# Mutating a minibinder against ribosome-binding factor A

The target is ribosome-binding factor A: MTRRLEKVKGLIEQEISKVILYKLQDPRINLAATLTRVEPSPDLRMAKVFVSIKGDESTQKDILYALRHAKGYIQSEIASHLQLKNTPSLTFYLDEGKRKVGMSWN

The starting minibinder is: SILELMPEIANLRWDIVMGAKGDKEILAQVKKVRNAIKEQVDKNLTEDFLEEKIEELKKILAKVQ

Structure prediction before any mutation:
Amino acid sequence: MTRRLEKVKGLIEQEISKVILYKLQDPRINLAATLTRVEPSPDLRMAKVFVSIKGDESTQKDILYALRHAKGYIQSEIASHLQLKNTPSLTFYLDEGKRKVGMSWN
Amino acid sequence: SILELMPEIANLRWDIVMGAKGDKEILAQVKKVRNAIKEQVDKNLTEDFLEEKIEELKKILAKVQ
Repeated sequence: MTRRLEKVKGLIEQEISKVILYKLQDPRINLAATLTRVEPSPDLRMAKVFVSIKGDESTQKDILYALRHAKGYIQSEIASHLQLKNTPSLTFYLDEGKRKVGMSWN
Repeated sequence: SILELMPEIANLRWDIVMGAKGDKEILAQVKKVRNAIKEQVDKNLTEDFLEEKIEELKKILAKVQ
């Protein structure tokens, strides 16, 4: 990862974390959802956003759906705070936060 | 760092809200802490400020455990 890409990744992670926890109107998101990591594409046109969500599977699906509906607002907040020429298009994924028992990566 | 402290705050809030079981006084206390952080996120948000709020949340959590 280039020096510029690493710097932009860190700035995006900080801004997304602030938005998720404090700037969205859905109280379920700000209570239960936490940013775990962002994976930007090398050209910064896209970024995968991984979130950890508290609650059962049904609650996680509802909150992830709400996050995806907030995509435009989240992208607008990134653009305004980071003054990027082109704001990456975000795609949200649930991060389970642990490996399954019996699976390992070589 | 600020990125490491934010998940800790979120986890404390979750535990308080679940433990409060609808207690309006406890929920109001947590909301007051959240609003204090919210006012600072676009200003001079510091690790010292977040650590202070973590300690406030721990005191609230003790009331519901």

All structures and outcomes here are computed predictions that have not been checked by measurement.

## Met6Tyr/Trp14Lys

What happens with tyrosine at position 6 and lysine at 14, both in the binder's first helix? The candidate is predicted to bind far worse than the start. Met6 originally rests against the target's Lys18 and Leu21, and Trp14 against its Leu31, Ala32 and Lys54. With both replaced, no reliable binding pose emerges, and neither mutation can be blamed alone.

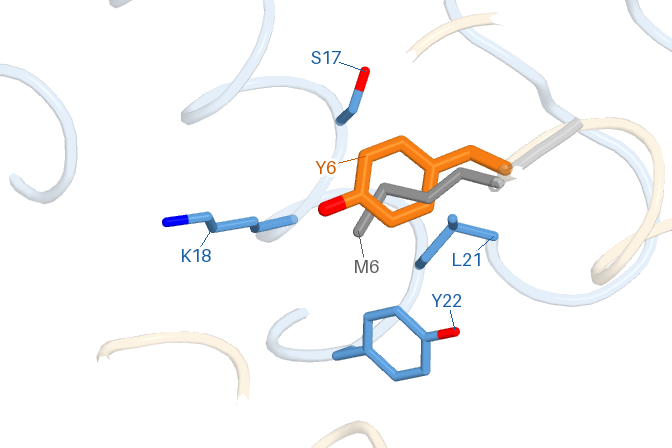
Met6Tyr, with the old side chain gray, the new one orange, and target Ser17, Lys18, Leu21 and Tyr22 blue. The close-ups each come from a single predicted structure, whose polar contacts are dashed; some don't hold up in repeat predictions, and the text doesn't count them.

## Trp14Asp

How does aspartate alone fare at position 14? Predicted binding is far worse, and the binder's placement is uncertain. A short, charged side chain is probably a poor substitute for a ring covering the target's nonpolar Leu31 and Ala32.

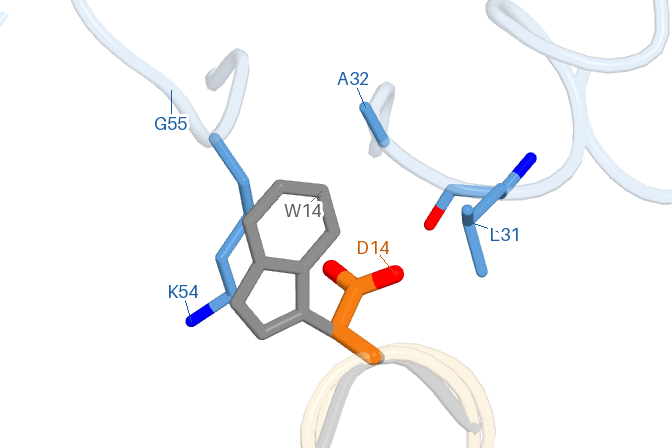
Trp14Asp, overlaid on the earlier pose beside target Leu31, Ala32, Lys54 and Gly55.

## Asn11Gln

What does lengthening Asn11 to glutamine do in the first helix? This candidate is expected to bind far worse. Asn11 hydrogen bonds to the target's Lys54. An extra carbon might misplace the amide, but there is no dependable pose to confirm that.

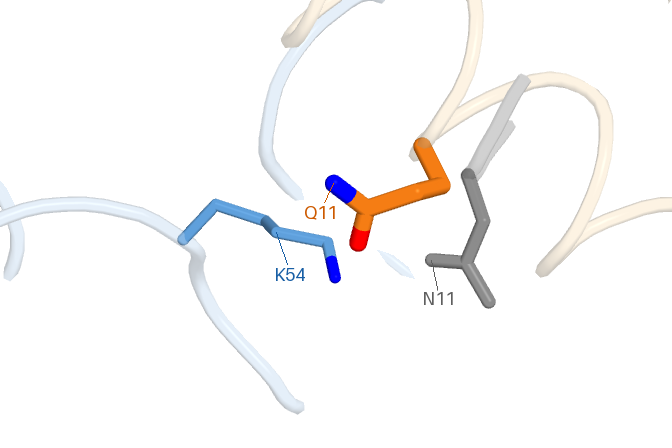
Asn11Gln, overlaid on the earlier pose beside target Lys54.

## Trp14Phe

How does phenylalanine compare with tryptophan at position 14? It is predicted to bind far worse. The smaller ring could in principle cover the target's Leu31, Ala32 and Lys54 too, but the complex is too uncertain to explain the loss.

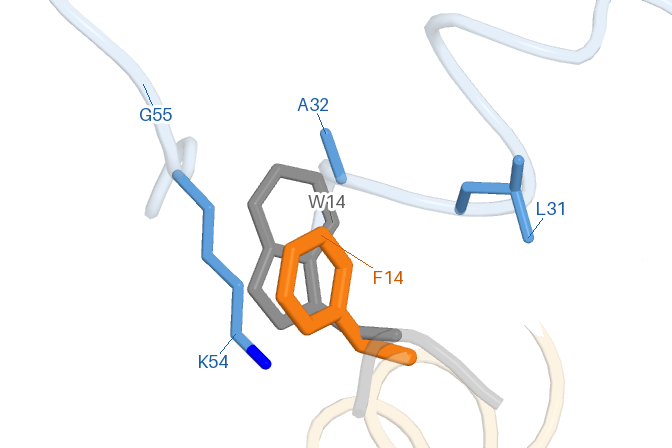
Trp14Phe with target Leu31, Ala32, Lys54 and Gly55.

## Arg13Gly/Asp42Tyr

What about glycine at 13 in the first helix, plus tyrosine at 42 in a loop? Modelled binding is far worse, with no trustworthy pose. Arg13 hydrogen bonds to the backbone of target Asn30, while Asp42 forms a salt bridge with target Lys23 and a hydrogen bond with target His81. Both side chains are lost, and glycine tends to destabilize helices, so either mutation could be responsible.

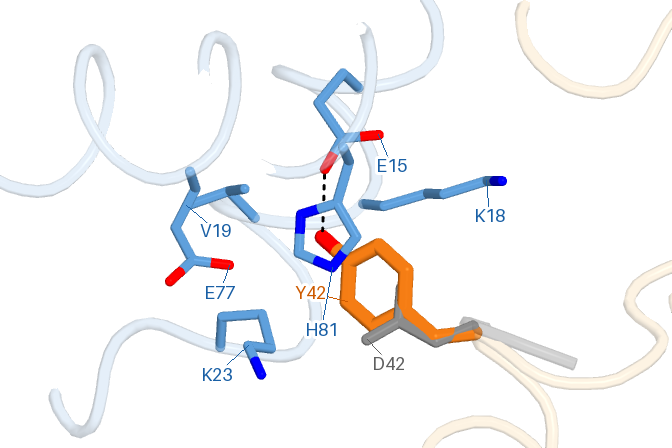
Asp42Tyr with target Glu15, Lys18, Val19, Lys23, Glu77 and His81.

## Asp42Lys

What if the charge at position 42 is reversed? The candidate is predicted to bind far worse and cannot be placed reliably. Although Asp42 lies near the target's acidic Glu15 and Glu77, its bonds to target Lys23 and His81 probably outweigh that repulsion.

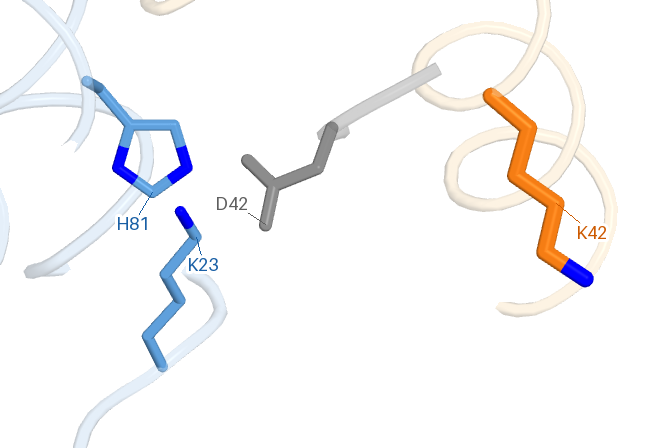
Asp42Lys, overlaid on the earlier pose beside target Lys23 and His81.

## Ile9Tyr/Lys38Ile

How do tyrosine at 9 in the first helix and isoleucine at 38 in the second fare? Together they are predicted to bind far worse, so the start remains the running best. Ile9 only grazes the target's Tyr22, while Lys38 lies against it. The mutations may disturb the fit around that ring, though no clear pose shows how.

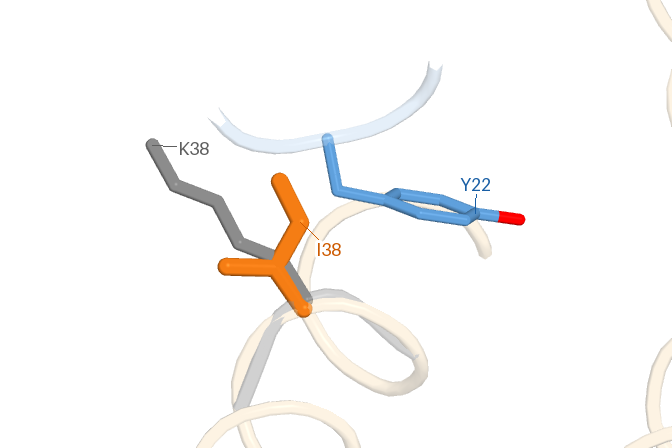
Lys38Ile, overlaid on the earlier pose beside target Tyr22.

## Lys31Arg

What comes of exchanging Lys31 for arginine in the second helix? This candidate is predicted to bind better and becomes the running best. Neither side chain makes lasting contact with the target. The binder's Asp42 no longer sits close to the like-charged target Glu15, but the contacts do not clearly explain the gain.

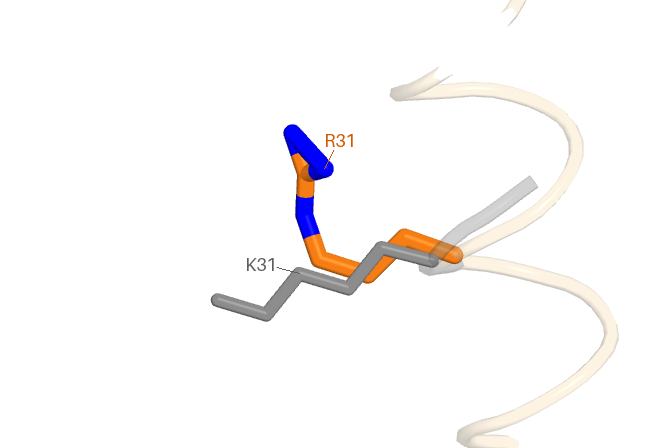
Lys31Arg, with no target residue near enough to draw.

## Trp14Tyr/Arg34His

What about tyrosine at 14 together with histidine at 34 in the second helix? Predicted binding is better, and both mutations carry forward. Tyr14 keeps tryptophan's contacts with target Leu31, Ala32 and Lys54. His34 still leans on target Tyr22 but gives up arginine's hydrogen bond to the backbone of target Leu21.

Elsewhere, the binder's Ala10 now meets that leucine, and its Asp42 is again near target Glu15. The smaller side chains may let the helices settle closer, but neither mutation can be credited alone.

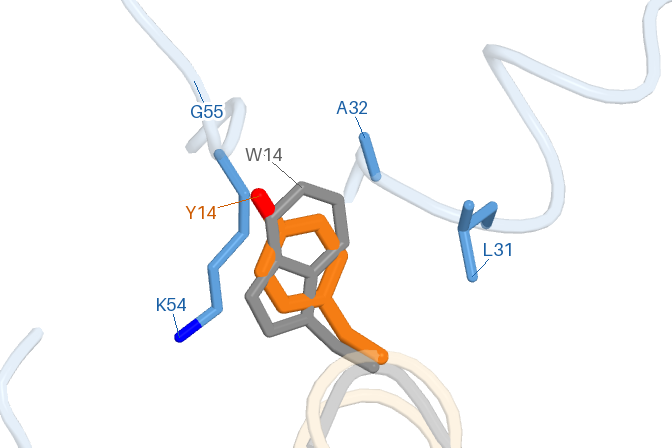
Trp14Tyr with target Leu31, Ala32, Lys54 and Gly55.

## Met6Ser

What happens when Met6 becomes serine? The candidate is predicted to bind far worse than the running best. Methionine spans the target's Lys18, Leu21 and Tyr22, whereas serine only brushes its Ser17 and Leu21. The binder also loses Ala10's contact with target Leu21, Tyr14's with target Ala32, and Val41's backbone hydrogen bond to target Lys18. Nonpolar bulk here seems to help seat the wider interface.

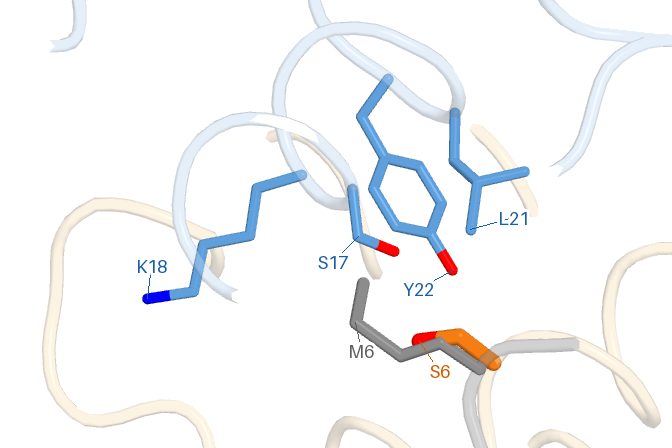
Met6Ser with target Ser17, Lys18, Leu21 and Tyr22.

## Pro7Asn

How does asparagine do in place of Pro7 in the first helix? It is predicted to bind better and joins the running best. Proline only skims target Thr34, while asparagine hydrogen bonds to the backbone of target Leu35, in a strand.

The binder's Leu3 trades target Gln14 for Leu35, and its Met6 loses contact with target Leu21 and Tyr22. The new hydrogen bond, which proline's side chain cannot make, is a plausible source of the gain.

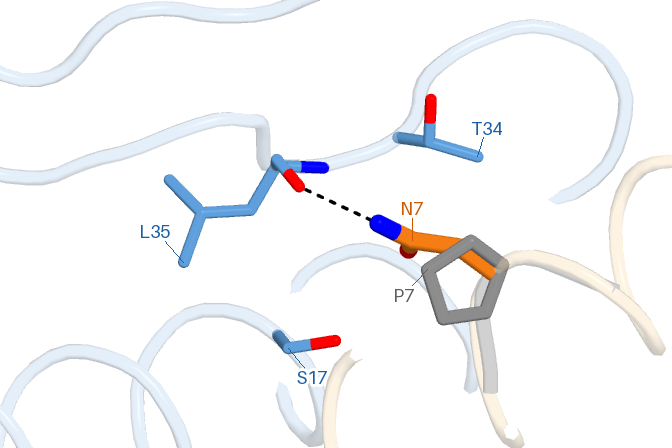
Pro7Asn with target Ser17, Thr34 and Leu35.

## Met6Leu

What does leucine do at position 6? Predicted binding is about the same, so methionine stays. Its contact with target Lys18 gives way to leucine's light touches on target Ser17, Lys18, Leu21 and Tyr22. A similarly sized nonpolar side chain apparently suffices where serine does not.

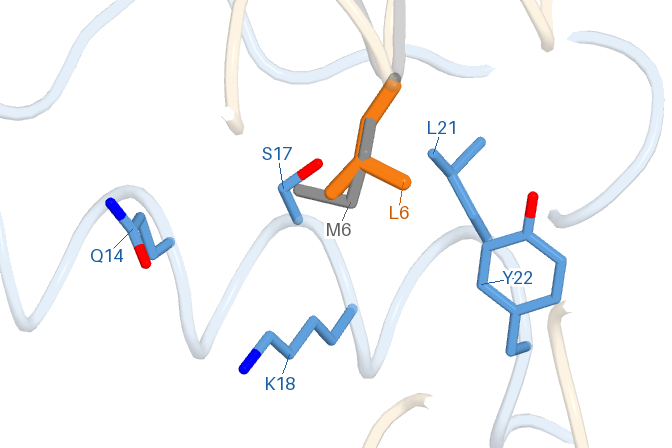
Met6Leu with target Gln14, Ser17, Lys18, Leu21 and Tyr22.

## Asn7Glu/Ile37Leu

What follows from glutamate at 7 and leucine at 37 in the second helix? The pair is predicted to bind worse and is dropped. Glu7 exchanges the hydrogen bond to target Leu35's backbone for a salt bridge with target Lys98. Leu37 sits against target Tyr22, as isoleucine does. The lost hydrogen bond is a reasonable suspect, but the two mutations are not tested separately.

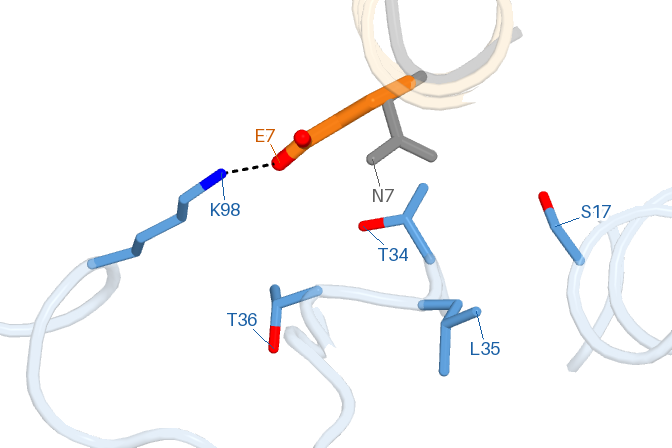
Asn7Glu with target Ser17, Thr34, Leu35, Thr36 and Lys98.

## Tyr14Phe

What if Tyr14 loses its hydroxyl to become phenylalanine? Modelled binding is essentially unchanged, and tyrosine stays. The ring still meets target Leu31 and Lys54, though no longer Ala32, so the hydroxyl appears dispensable. Phenylalanine fares far worse in the starting design, which suggests that its effect depends on the rest of the binder.

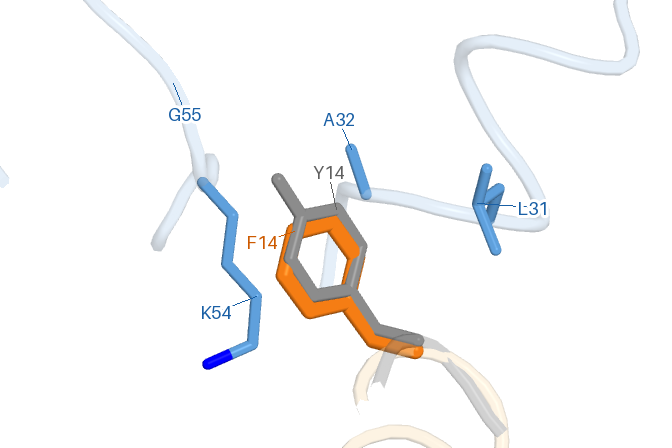
Tyr14Phe with target Leu31, Ala32, Lys54 and Gly55.

## Tyr14Glu

How does glutamate fare at the same position? This candidate is expected to bind far worse. Glu14 forms a salt bridge with target Lys54, and the binder's Asn11 regains a hydrogen bond to that lysine. However, the ring's contacts with target Leu31 and Ala32 vanish, and covering that nonpolar patch probably matters more than pairing charges.

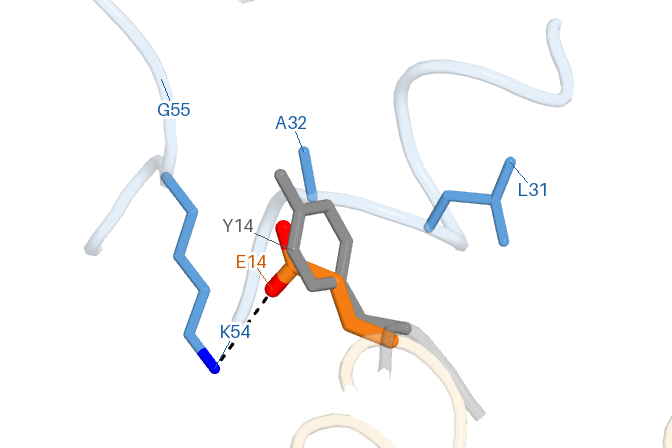
Tyr14Glu with target Leu31, Ala32, Lys54 and Gly55.

## Ala10Ile

What does enlarging Ala10 to isoleucine do in the first helix? The prediction is far worse binding. Both side chains touch target Leu21, but the binder's Leu3, Arg13 and Val41 lose their packing against target Glu13, Leu31 and Tyr22, respectively. Although the binder's Met6 regains that tyrosine, the branched isoleucine may wedge the surfaces apart.

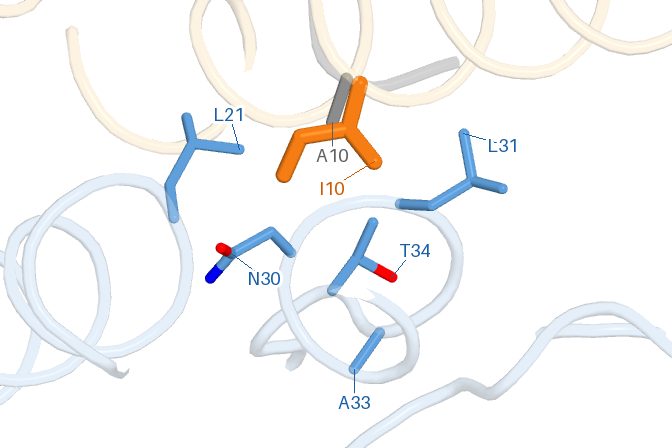
Ala10Ile with target Leu21, Asn30, Leu31, Ala33 and Thr34.

## Pro7Asn/Trp14Tyr/Lys31Arg/Arg34His

The best design overall carries these four mutations. It is predicted to bind far better than the start, with a confidently modelled interface.

Its sequence is: SILELMNEIANLRYDIVMGAKGDKEILAQVRKVHNAIKEQVDKNLTEDFLEEKIEELKKILAKVQ

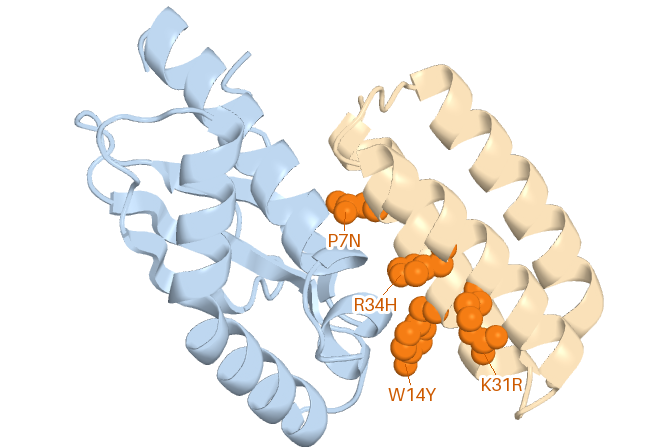
The final complex, with the target pale blue, the binder pale orange and the mutated side chains as orange spheres.

## What this target wants from a binder

Along the binder's first helix, the predictions favor methionine or leucine at 6 near target Lys18, asparagine at 7 for target Leu35's backbone, and a small alanine at 10 against target Leu21. Position 14 calls for an aromatic ring over target Leu31 and Lys54, with tyrosine and phenylalanine comparable in the final design. Arg13 adds hydrogen bonds to target Asn30.

Further along, the binder's His34, Ile37, Lys38 and Val41 surround target Tyr22, and its Asp42 engages target Lys23 and His81. Arginine is favored at 31 for unclear reasons.

The predictions argue against acidic residues at 14, serine at 6, isoleucine's bulk at 10 and, at least in the starting design, glutamine at 11 or lysine at 42. They also favor keeping nonpolar cover and a close fit over trading them for a new salt bridge.